# Mutating a minibinder against barrier-to-autointegration factor

The target is barrier-to-autointegration factor.

Target sequence: MSSTSQKHRDFVAEPMGEKPVGSLAGIGDVLGRKLEEKGFDKAYVVLGQFLVLRKDEELFREWLKETCGANAKQSRDCSGCLREWCDAFL

Starting binder sequence: GKKLSLKTKNYEIEFEFEPDSEDAEELIDWFEENIEEYKKFIDVLEKEGSKRSVERTLSFFIELVIRYFRAKGVDIKITLEEEEEEEE

In silico complex, binder last:
Amino acid sequence: MSSTSQKHRDFVAEPMGEKPVGSLAGIGDVLGRKLEEKGFDKAYVVLGQFLVLRKDEELFREWLKETCGANAKQSRDCSGCLREWCDAFL
Amino acid sequence: GKKLSLKTKNYEIEFEFEPDSEDAEELIDWFEENIEEYKKFIDVLEKEGSKRSVERTLSFFIELVIRYFRAKGVDIKITLEEEEEEEE
């Protein structure tokens, strides 16, 4: 169980639907804009990337750092959020 | 090559691989072990999203899968077919 914020709990409480990438824990306006510039504008697109990387949190965190400049806490928050969502809904 | 099939209520996705190494075969085996999770992901999208939203998400997902395997040196081809186009 990762450290959880309200944003994390809100995200994992329901199917993500059309939520923007900024709804993911750890992804604020700055990182979200960078992800949007690369085509990752919805949370579900980032989830697809997470699934392709076999939900390997180390691989996903490195991709996130390289893609939008996420730091260690931001990438842990994001990957933990996605992993918990997957556990609940997949 | 090796073929895997993923069928949901509205779509059939076929993955064709051309592995030429043990590492490629191991990666494809891992992908095959996760096919059910990908099916559940798509099932959730189909239940919660509009048809247009689901189609866009599937296109992005397919593109990501292709890029991942090709970056690992594995030739892959994906075919997407829609299963339900008729009324009732």

Every structure and binding outcome here is a computational prediction, not a measurement.

## 1. Phe41Ile/Tyr68Glu

In binder helix 1, Phe41 rests against target Leu47, Leu51 and Leu90; in helix 2, Tyr68 meets target Val52 and Leu53. The mutant comes out behind the starting design in the prediction, so the start remains the running best. No reliable pose emerges. Shrinking one side chain and putting charge beside nonpolar residues could both hurt.

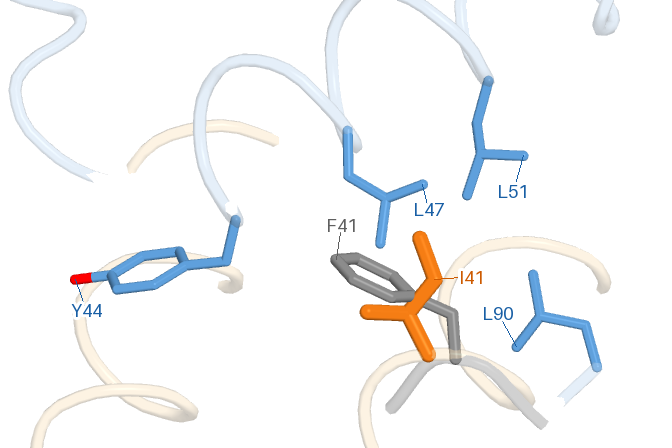
Phe41Ile, with the old side chain gray, the new one orange, and target Tyr44, Leu47, Leu51 and Leu90 blue. Each close-up shows one of several predicted models, with close polar atoms joined by dashes; only those that persist from model to model count as bonds in the text.

## 2. Glu37Phe/Phe41Leu/Tyr68Ile

The same aromatics change, along with helix 1's Glu37, which forms a salt bridge with target Lys55. The prediction puts this mutant behind. Its placement is uncertain, though losing both the charge pair and the original rings is a plausible cause.

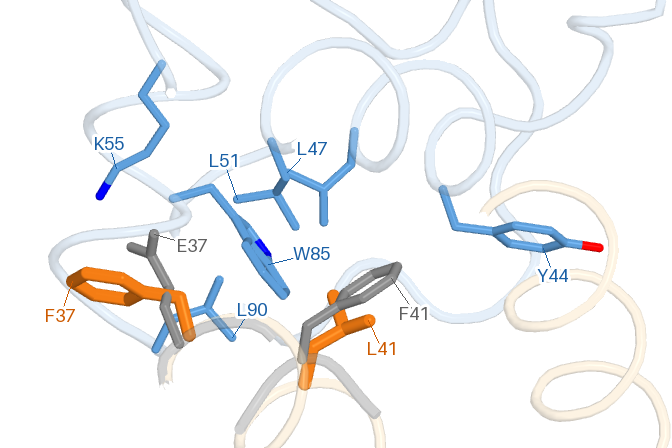
Phe41Leu and Glu37Phe, overlaid on the earlier pose, near target Leu47, Leu51 and Lys55.

## 3. Asp43Glu/Leu64Gly/Tyr68Phe

Asp43 in helix 1 has no stable partner. In helix 2, Leu64 touches target Phe40, Gly48 and Gln49, and Tyr68 touches target Val52 and Leu53. This mutant comes out ahead in the prediction and becomes the running best. The binder shifts: Gly64 only grazes the target, Phe68 additionally reaches target Lys55 and Leu59, and Glu37 switches its salt bridge to target Arg54. Removing the leucine may let the helix settle differently, although no mutation is tested alone.

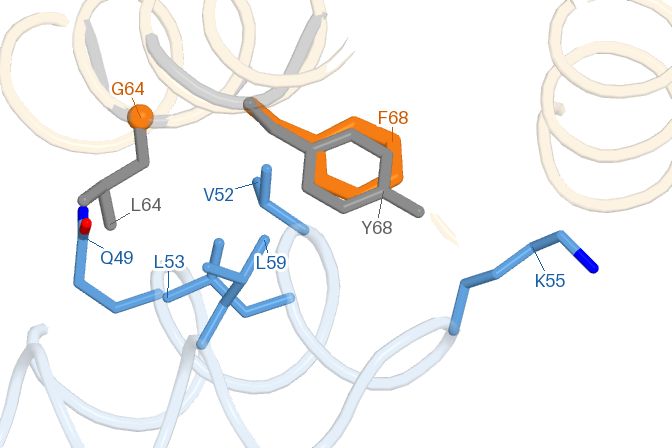
Tyr68Phe and Leu64Gly, with the earlier binder overlaid on the mutant's pose, near target Gln49, Val52, Leu53 and Leu59.

## 4. Thr57Ile/Phe61Leu

Along helix 2, Thr57 lies against target Tyr44 and Val45, and Phe61 against target Gly48 and Val52. The pair falls behind the running best in the prediction. Both positions keep their partners, and Ile57 adds target Gly48, so local contacts do not explain the result.

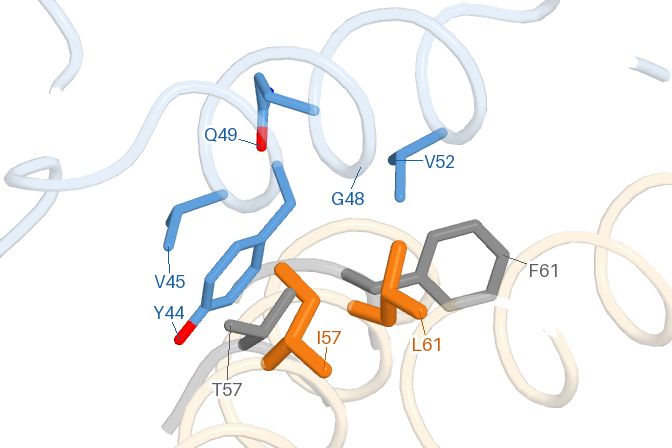
Thr57Ile and Phe61Leu beside target Tyr44, Val45, Gly48 and Val52.

## 5. Trp30Glu/Thr57Ala

Trp30 in helix 1 leans on target Lys55, while Thr57 contacts target Tyr44 and Val45. The prediction places the mutant ahead, and both mutations carry forward. Glu30 forms a salt bridge with target Arg54, Glu37 pairs with target Lys55 again, and Ala57 still touches target Tyr44. Giving each of these basic neighbors an acidic partner probably helps.

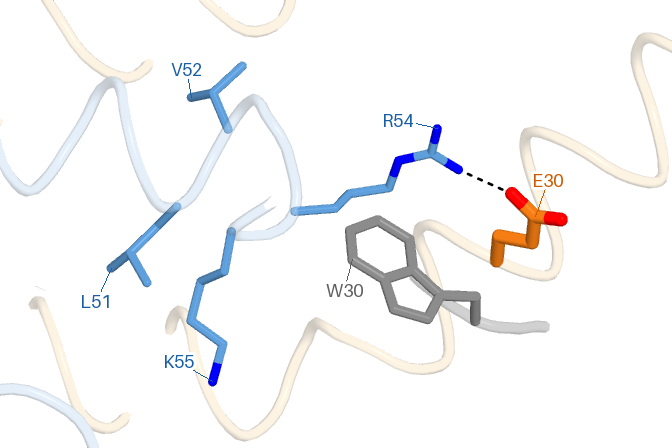
Trp30Glu near target Arg54 and Lys55.

## 6. Lys40Trp/Leu45Val/Glu48Gln

These helix 1 residues touch target Leu90, Tyr44 and Pro15, respectively. The mutant comes out far behind in the prediction. Without a dependable pose, contacts cannot tell us why.

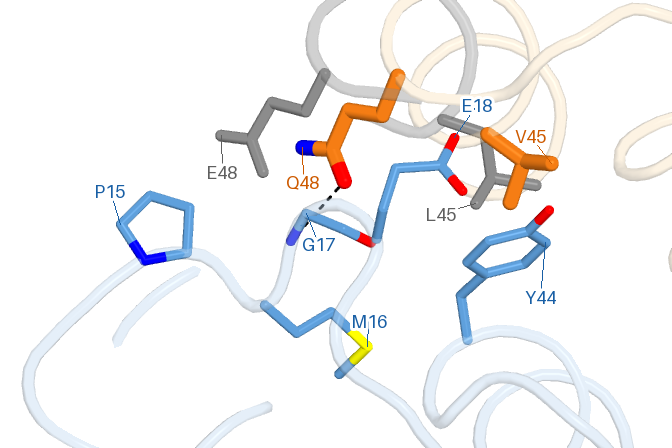
Glu48Gln and Leu45Val near target Pro15 and Tyr44.

## 7. Asn34Asp/Phe68Leu

Asn34 in helix 1 brushes target Arg54, and Phe68 rests on target Val52. In the prediction, this pair ends up behind. Asp34 gains a salt bridge to target Arg54 and Leu68 retains its partner, leaving the loss unexplained. The new acid may be redundant with binder Glu30.

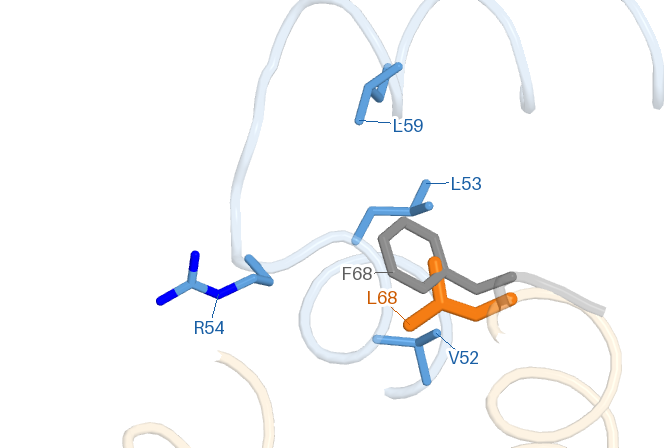
Phe68Leu beside target Val52, Leu53 and Leu59.

## 8. Val44Phe/Leu45Val/Phe60Ile

In helix 1, Val44 skims target Trp85, Phe89 and Leu90, and Leu45 meets target Tyr44. Helix 2's Phe60 covers target Gly39, Phe40 and Val45, with a backbone hydrogen bond to target Gln49. The mutant lands far behind in the prediction. Phe44 reaches target Met16 and Trp85, but Val45 loses contact, Ile60 leaves target Gly39, and the salt bridges rearrange. The shorter, beta-branched replacements may fit poorly and are generally less favorable in helices.

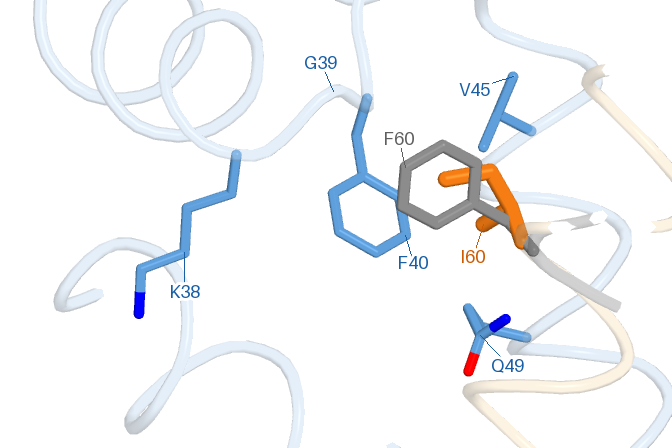
Phe60Ile among target Gly39, Phe40, Val45 and Gln49.

## 9. Phe60Ile/Phe61Ile/Gly64Ile

Phe60 and Phe61 together cover target Gly39, Phe40, Val45, Gly48 and Val52, while Gly64 grazes target Gln49 and Val52. The prediction leaves this mutant far behind. It has no trustworthy pose; branched isoleucines may be poor substitutes for flat rings against this glycine-containing surface.

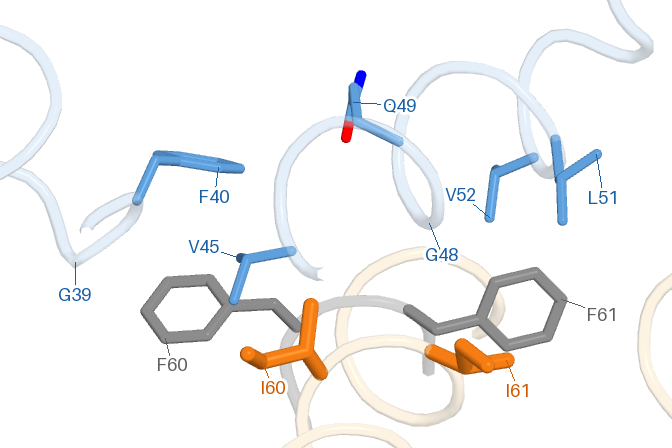
Phe60Ile and Phe61Ile near target Phe40, Val45, Gly48 and Val52.

## 10. Lys40Phe/Phe41Tyr/Arg56Tyr

Lys40 touches target Leu90, and Phe41 sits on target Leu47, Gly48 and Leu51. Arg56 in helix 2 pairs with target Asp41 and hydrogen-bonds to the target's Gly39 backbone. This combination comes out far behind in the prediction. Binder Phe40 makes only faint contact, Tyr41 adds a hydrogen bond to the target's Tyr44 backbone, and Tyr56 keeps the hydrogen bond but loses the salt bridge. That missing charge pair is a likely cost.

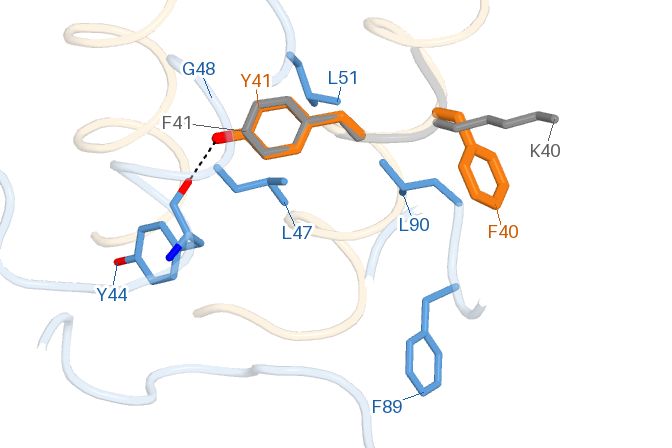
Phe41Tyr and Lys40Phe beside target Tyr44, Leu47, Leu51 and Leu90.

## 11. Ser50Thr/Phe60Asn/Val65Ala

Ser50, in the loop between the binder's helices, hydrogen-bonds to target Glu18. Phe60 covers the patch around target Phe40, and helix 2's Val65 touches target Val52. The mutant trails far behind in the prediction. Thr50 and Ala65 have no lasting contacts, and Asn60 only skims the surface, suggesting that too much nonpolar packing is lost.

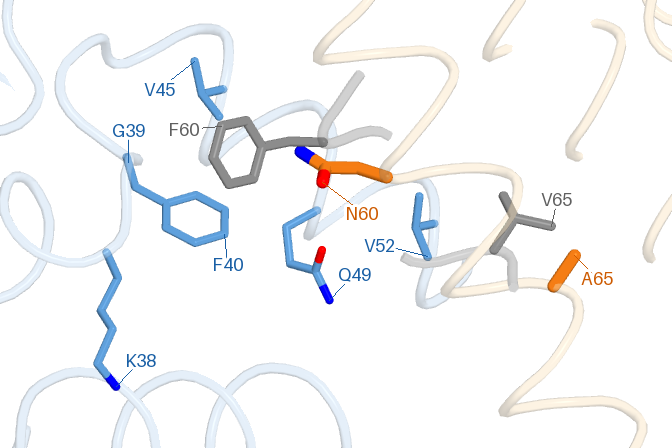
Phe60Asn and Val65Ala near target Phe40, Val45, Gln49 and Val52.

## 12. Lys40Ile/Leu45Trp

Lys40 lies against target Leu90, and Leu45 against target Tyr44. The prediction puts the pair far behind. No clear pose results, so crowding by the bulky tryptophan is only a guess.

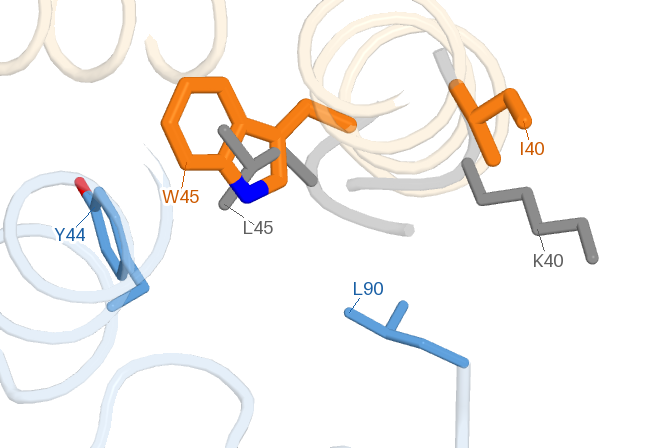
Leu45Trp and Lys40Ile with target Tyr44 and Leu90.

## 13. Glu37Asp/Tyr38Phe/Leu45Val

In helix 1, Glu37 and Tyr38 both touch target Leu51; the former also pairs with target Lys55, and the latter hydrogen-bonds to that leucine's backbone. Leu45 meets target Tyr44. The mutant finishes far behind in the prediction. Asp37 loses the salt bridge, Phe38 touches target Leu51 and Val52 without the hydrogen bond, and Val45 loses contact. Reach probably matters: aspartate has glutamate's charge but is one carbon shorter.

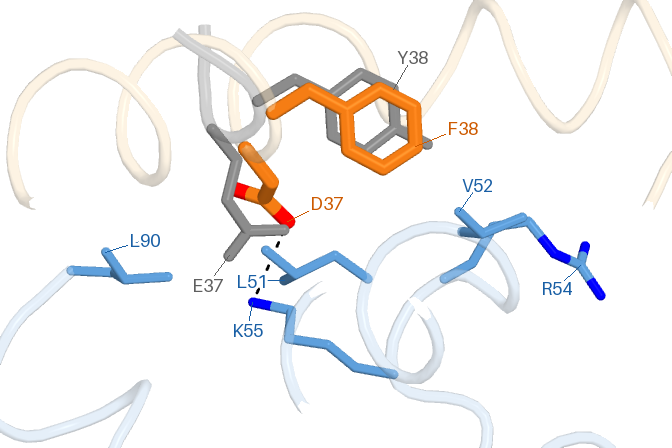
Glu37Asp and Tyr38Phe beside target Leu51, Val52 and Lys55.

## 14. Glu37Leu/Val44Thr/Gly64Ala

Glu37 engages target Leu51 and Lys55, while Val44 and Gly64 make glancing contacts around target Trp85 and Val52, respectively. This mutant comes out behind in the prediction. Leu37 lies against target Leu51 and Leu90, Ala64 meets target Gln49 and Val52, and Thr44 stays marginal. The extra packing apparently cannot offset the salt bridges lost at binder positions 30 and 37.

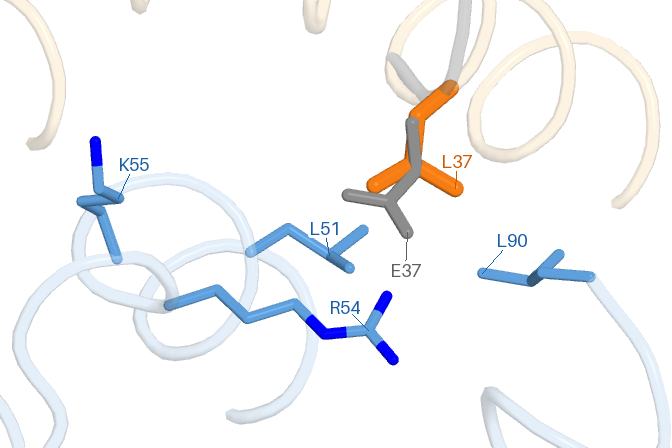
Glu37Leu near target Leu51, Arg54, Lys55 and Leu90.

## 15. Leu45Tyr/Arg56Lys/Phe61Leu

Leu45 contacts target Tyr44, Arg56 links target Gly39 and Asp41, and Phe61 covers target Gly48 and Val52. In the prediction, the mutant drops far behind. Tyr45 gains a hydrogen bond to the target's Gly17 backbone, but Lys56 keeps its salt bridge without the hydrogen bond, and Leu61 scarcely reaches its partners. Arginine's branched polar tip and phenylalanine's broad face may both be missed.

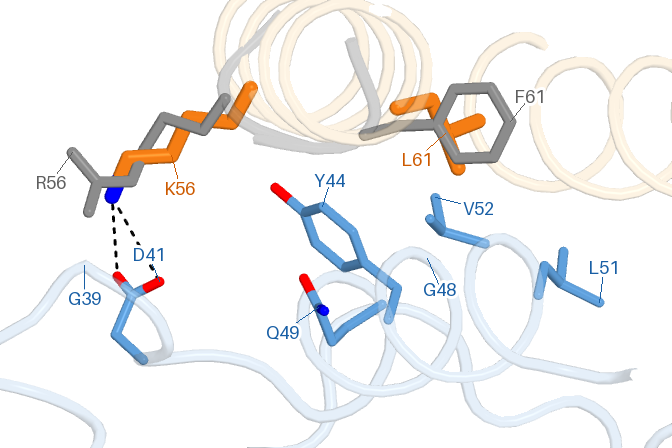
Arg56Lys and Phe61Leu with target Gly39, Asp41, Gly48 and Val52.

## 16. Asn34Asp/Arg56Phe/Phe60Leu

Asn34 brushes target Arg54, Arg56 bonds to target Gly39 and Asp41, and Phe60 spans target Gly39, Phe40 and Val45. The prediction has this mutant far behind. Asp34 pairs with target Arg54, but Phe56 loses arginine's polar interactions, and Leu60 gives up target Phe40 and the backbone bond to target Gln49. The helix 2 losses probably dominate.

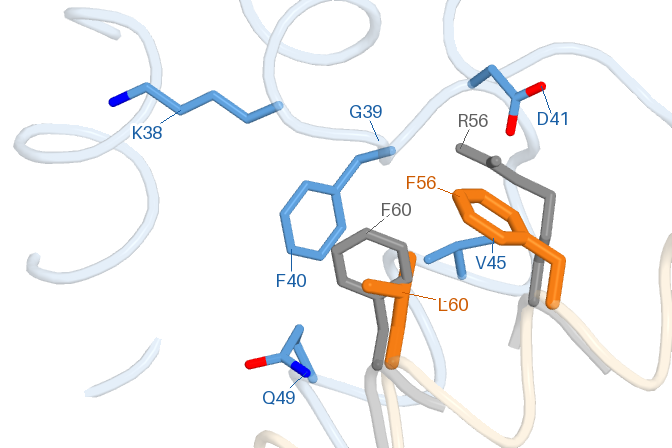
Phe60Leu and Arg56Phe near target Gly39, Phe40, Asp41 and Val45.

## 17. Gly49Leu/Phe60Met/Phe61Met

Gly49 in the binder's loop grazes target Glu18, while the phenylalanines cover the surface around target Phe40 and Val52. The mutant falls behind in the prediction. Leu49 reaches target Gly17, Glu18 and Tyr44, the methionines keep most partners, and Glu37 replaces Glu30 in pairing with target Arg54. Flexible chains may pack less effectively than rigid rings.

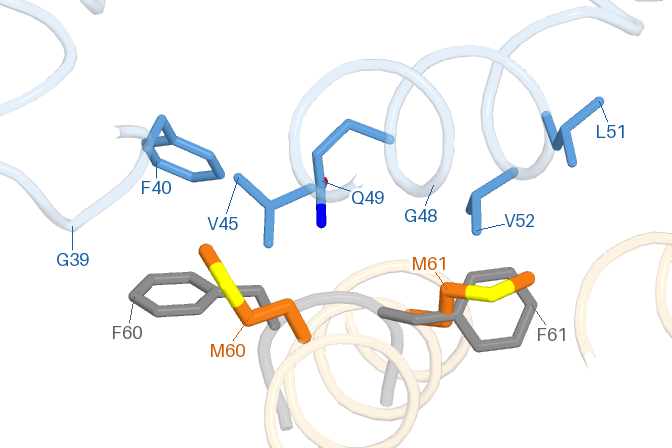
Phe60Met and Phe61Met beside target Phe40, Val45, Gly48 and Val52.

## 18. Ser50Leu/Ser53Ala/Gly64Gln

Ser50 in the loop and Ser53 in helix 2 hydrogen-bond to target Glu18, and Gly64 lightly touches target Gln49 and Val52. This mutant comes out far ahead in the prediction and becomes the running best. Leu50 lies across target Gly17 and Glu18, Ala53 meets target Tyr44, and Gln64 rests on target Val52. Binder Phe41 and Arg56 also engage target Tyr44. The added packing may outweigh hydrogen bonds for which water competes, though the credit cannot be divided among the mutations.

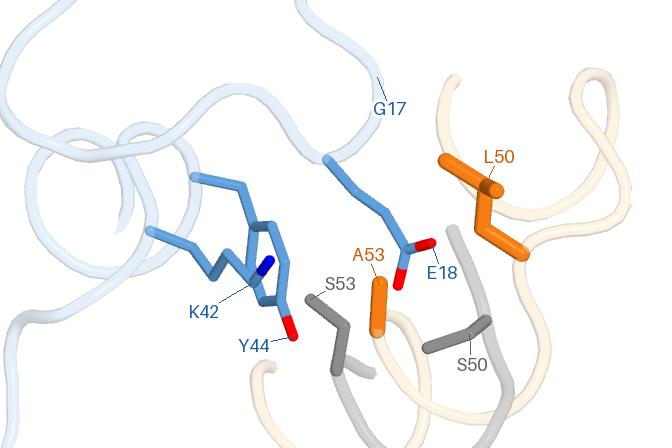
Ser53Ala and Ser50Leu near target Gly17, Glu18 and Tyr44.

## 19. Glu30Met/Glu48Ile/Phe60Tyr

Glu30 pairs with target Arg54, Glu48 touches target Pro15, and Phe60 now sits among target Phe40, Gly48, Gln49 and Val52. The prediction places the mutant far behind. Tyr60 keeps those partners and hydrogen-bonds to target Gln49, but Met30 and Ile48 make only slight contact. The lost salt bridge and the cost of burying a hydroxyl could both contribute.

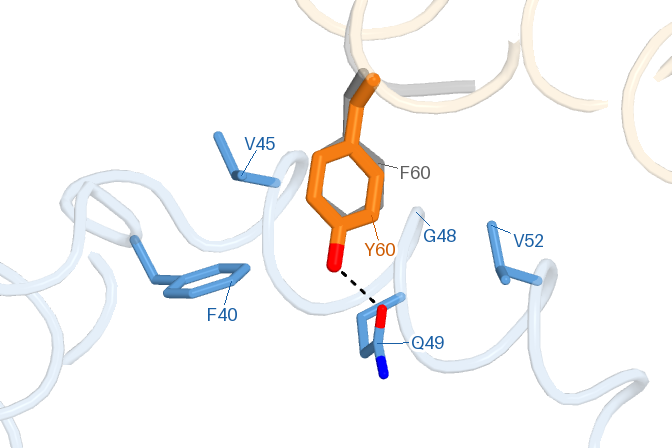
Phe60Tyr among target Phe40, Gly48, Gln49 and Val52.

## The overall best design

Mutant 18 is the overall best, far ahead of the start in the prediction and with a confidently modelled interface. Relative to the start, it carries Trp30Glu/Asp43Glu/Ser50Leu/Ser53Ala/Thr57Ala/Leu64Gln/Tyr68Phe.

Final sequence: GKKLSLKTKNYEIEFEFEPDSEDAEELIDEFEENIEEYKKFIEVLEKEGLKRAVERALSFFIEQVIRFFRAKGVDIKITLEEEEEEEE

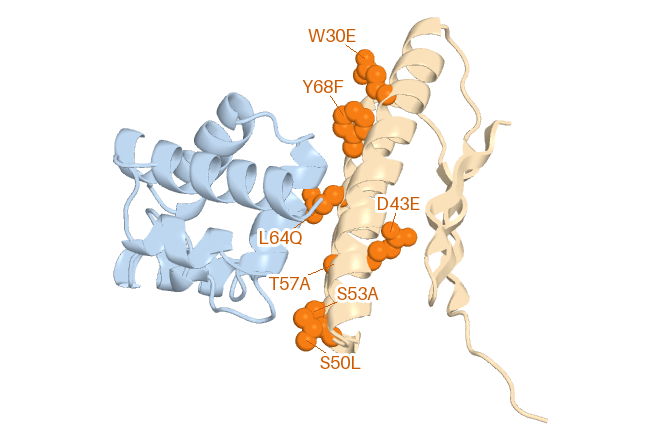
The final complex, with the target pale blue, the binder pale orange, and side chains that differ from the start as orange spheres.

## What this target wants from a binder

Because the mutations come in groups, preferences at single positions are inferences. The predictions favor an aromatic center: binder Tyr38 and Phe41 around target Leu51, and binder Phe60 and Phe61 across target Phe40, Gly48, Gln49 and Val52. Around it they favor long, charged side chains, with binder Glu30, Glu37 and Arg56 paired to target Arg54, Lys55 and Asp41, respectively.

They also favor the combination of nonpolar Leu50 against the target's Gly17–Glu18 loop, small Ala53 beside target Tyr44, and unbranched Gln64 on target Val52. Binder Lys40, Val44 and Glu48 complete the edge at target Leu90, Trp85 and Pro15.

The predictions disfavor combinations that replace the central rings, shorten or neutralize the salt-bridging residues, or exchange binder Leu45 for valine or a bulky aromatic. An extra hydrogen bond or salt bridge elsewhere is not expected to make up for such losses.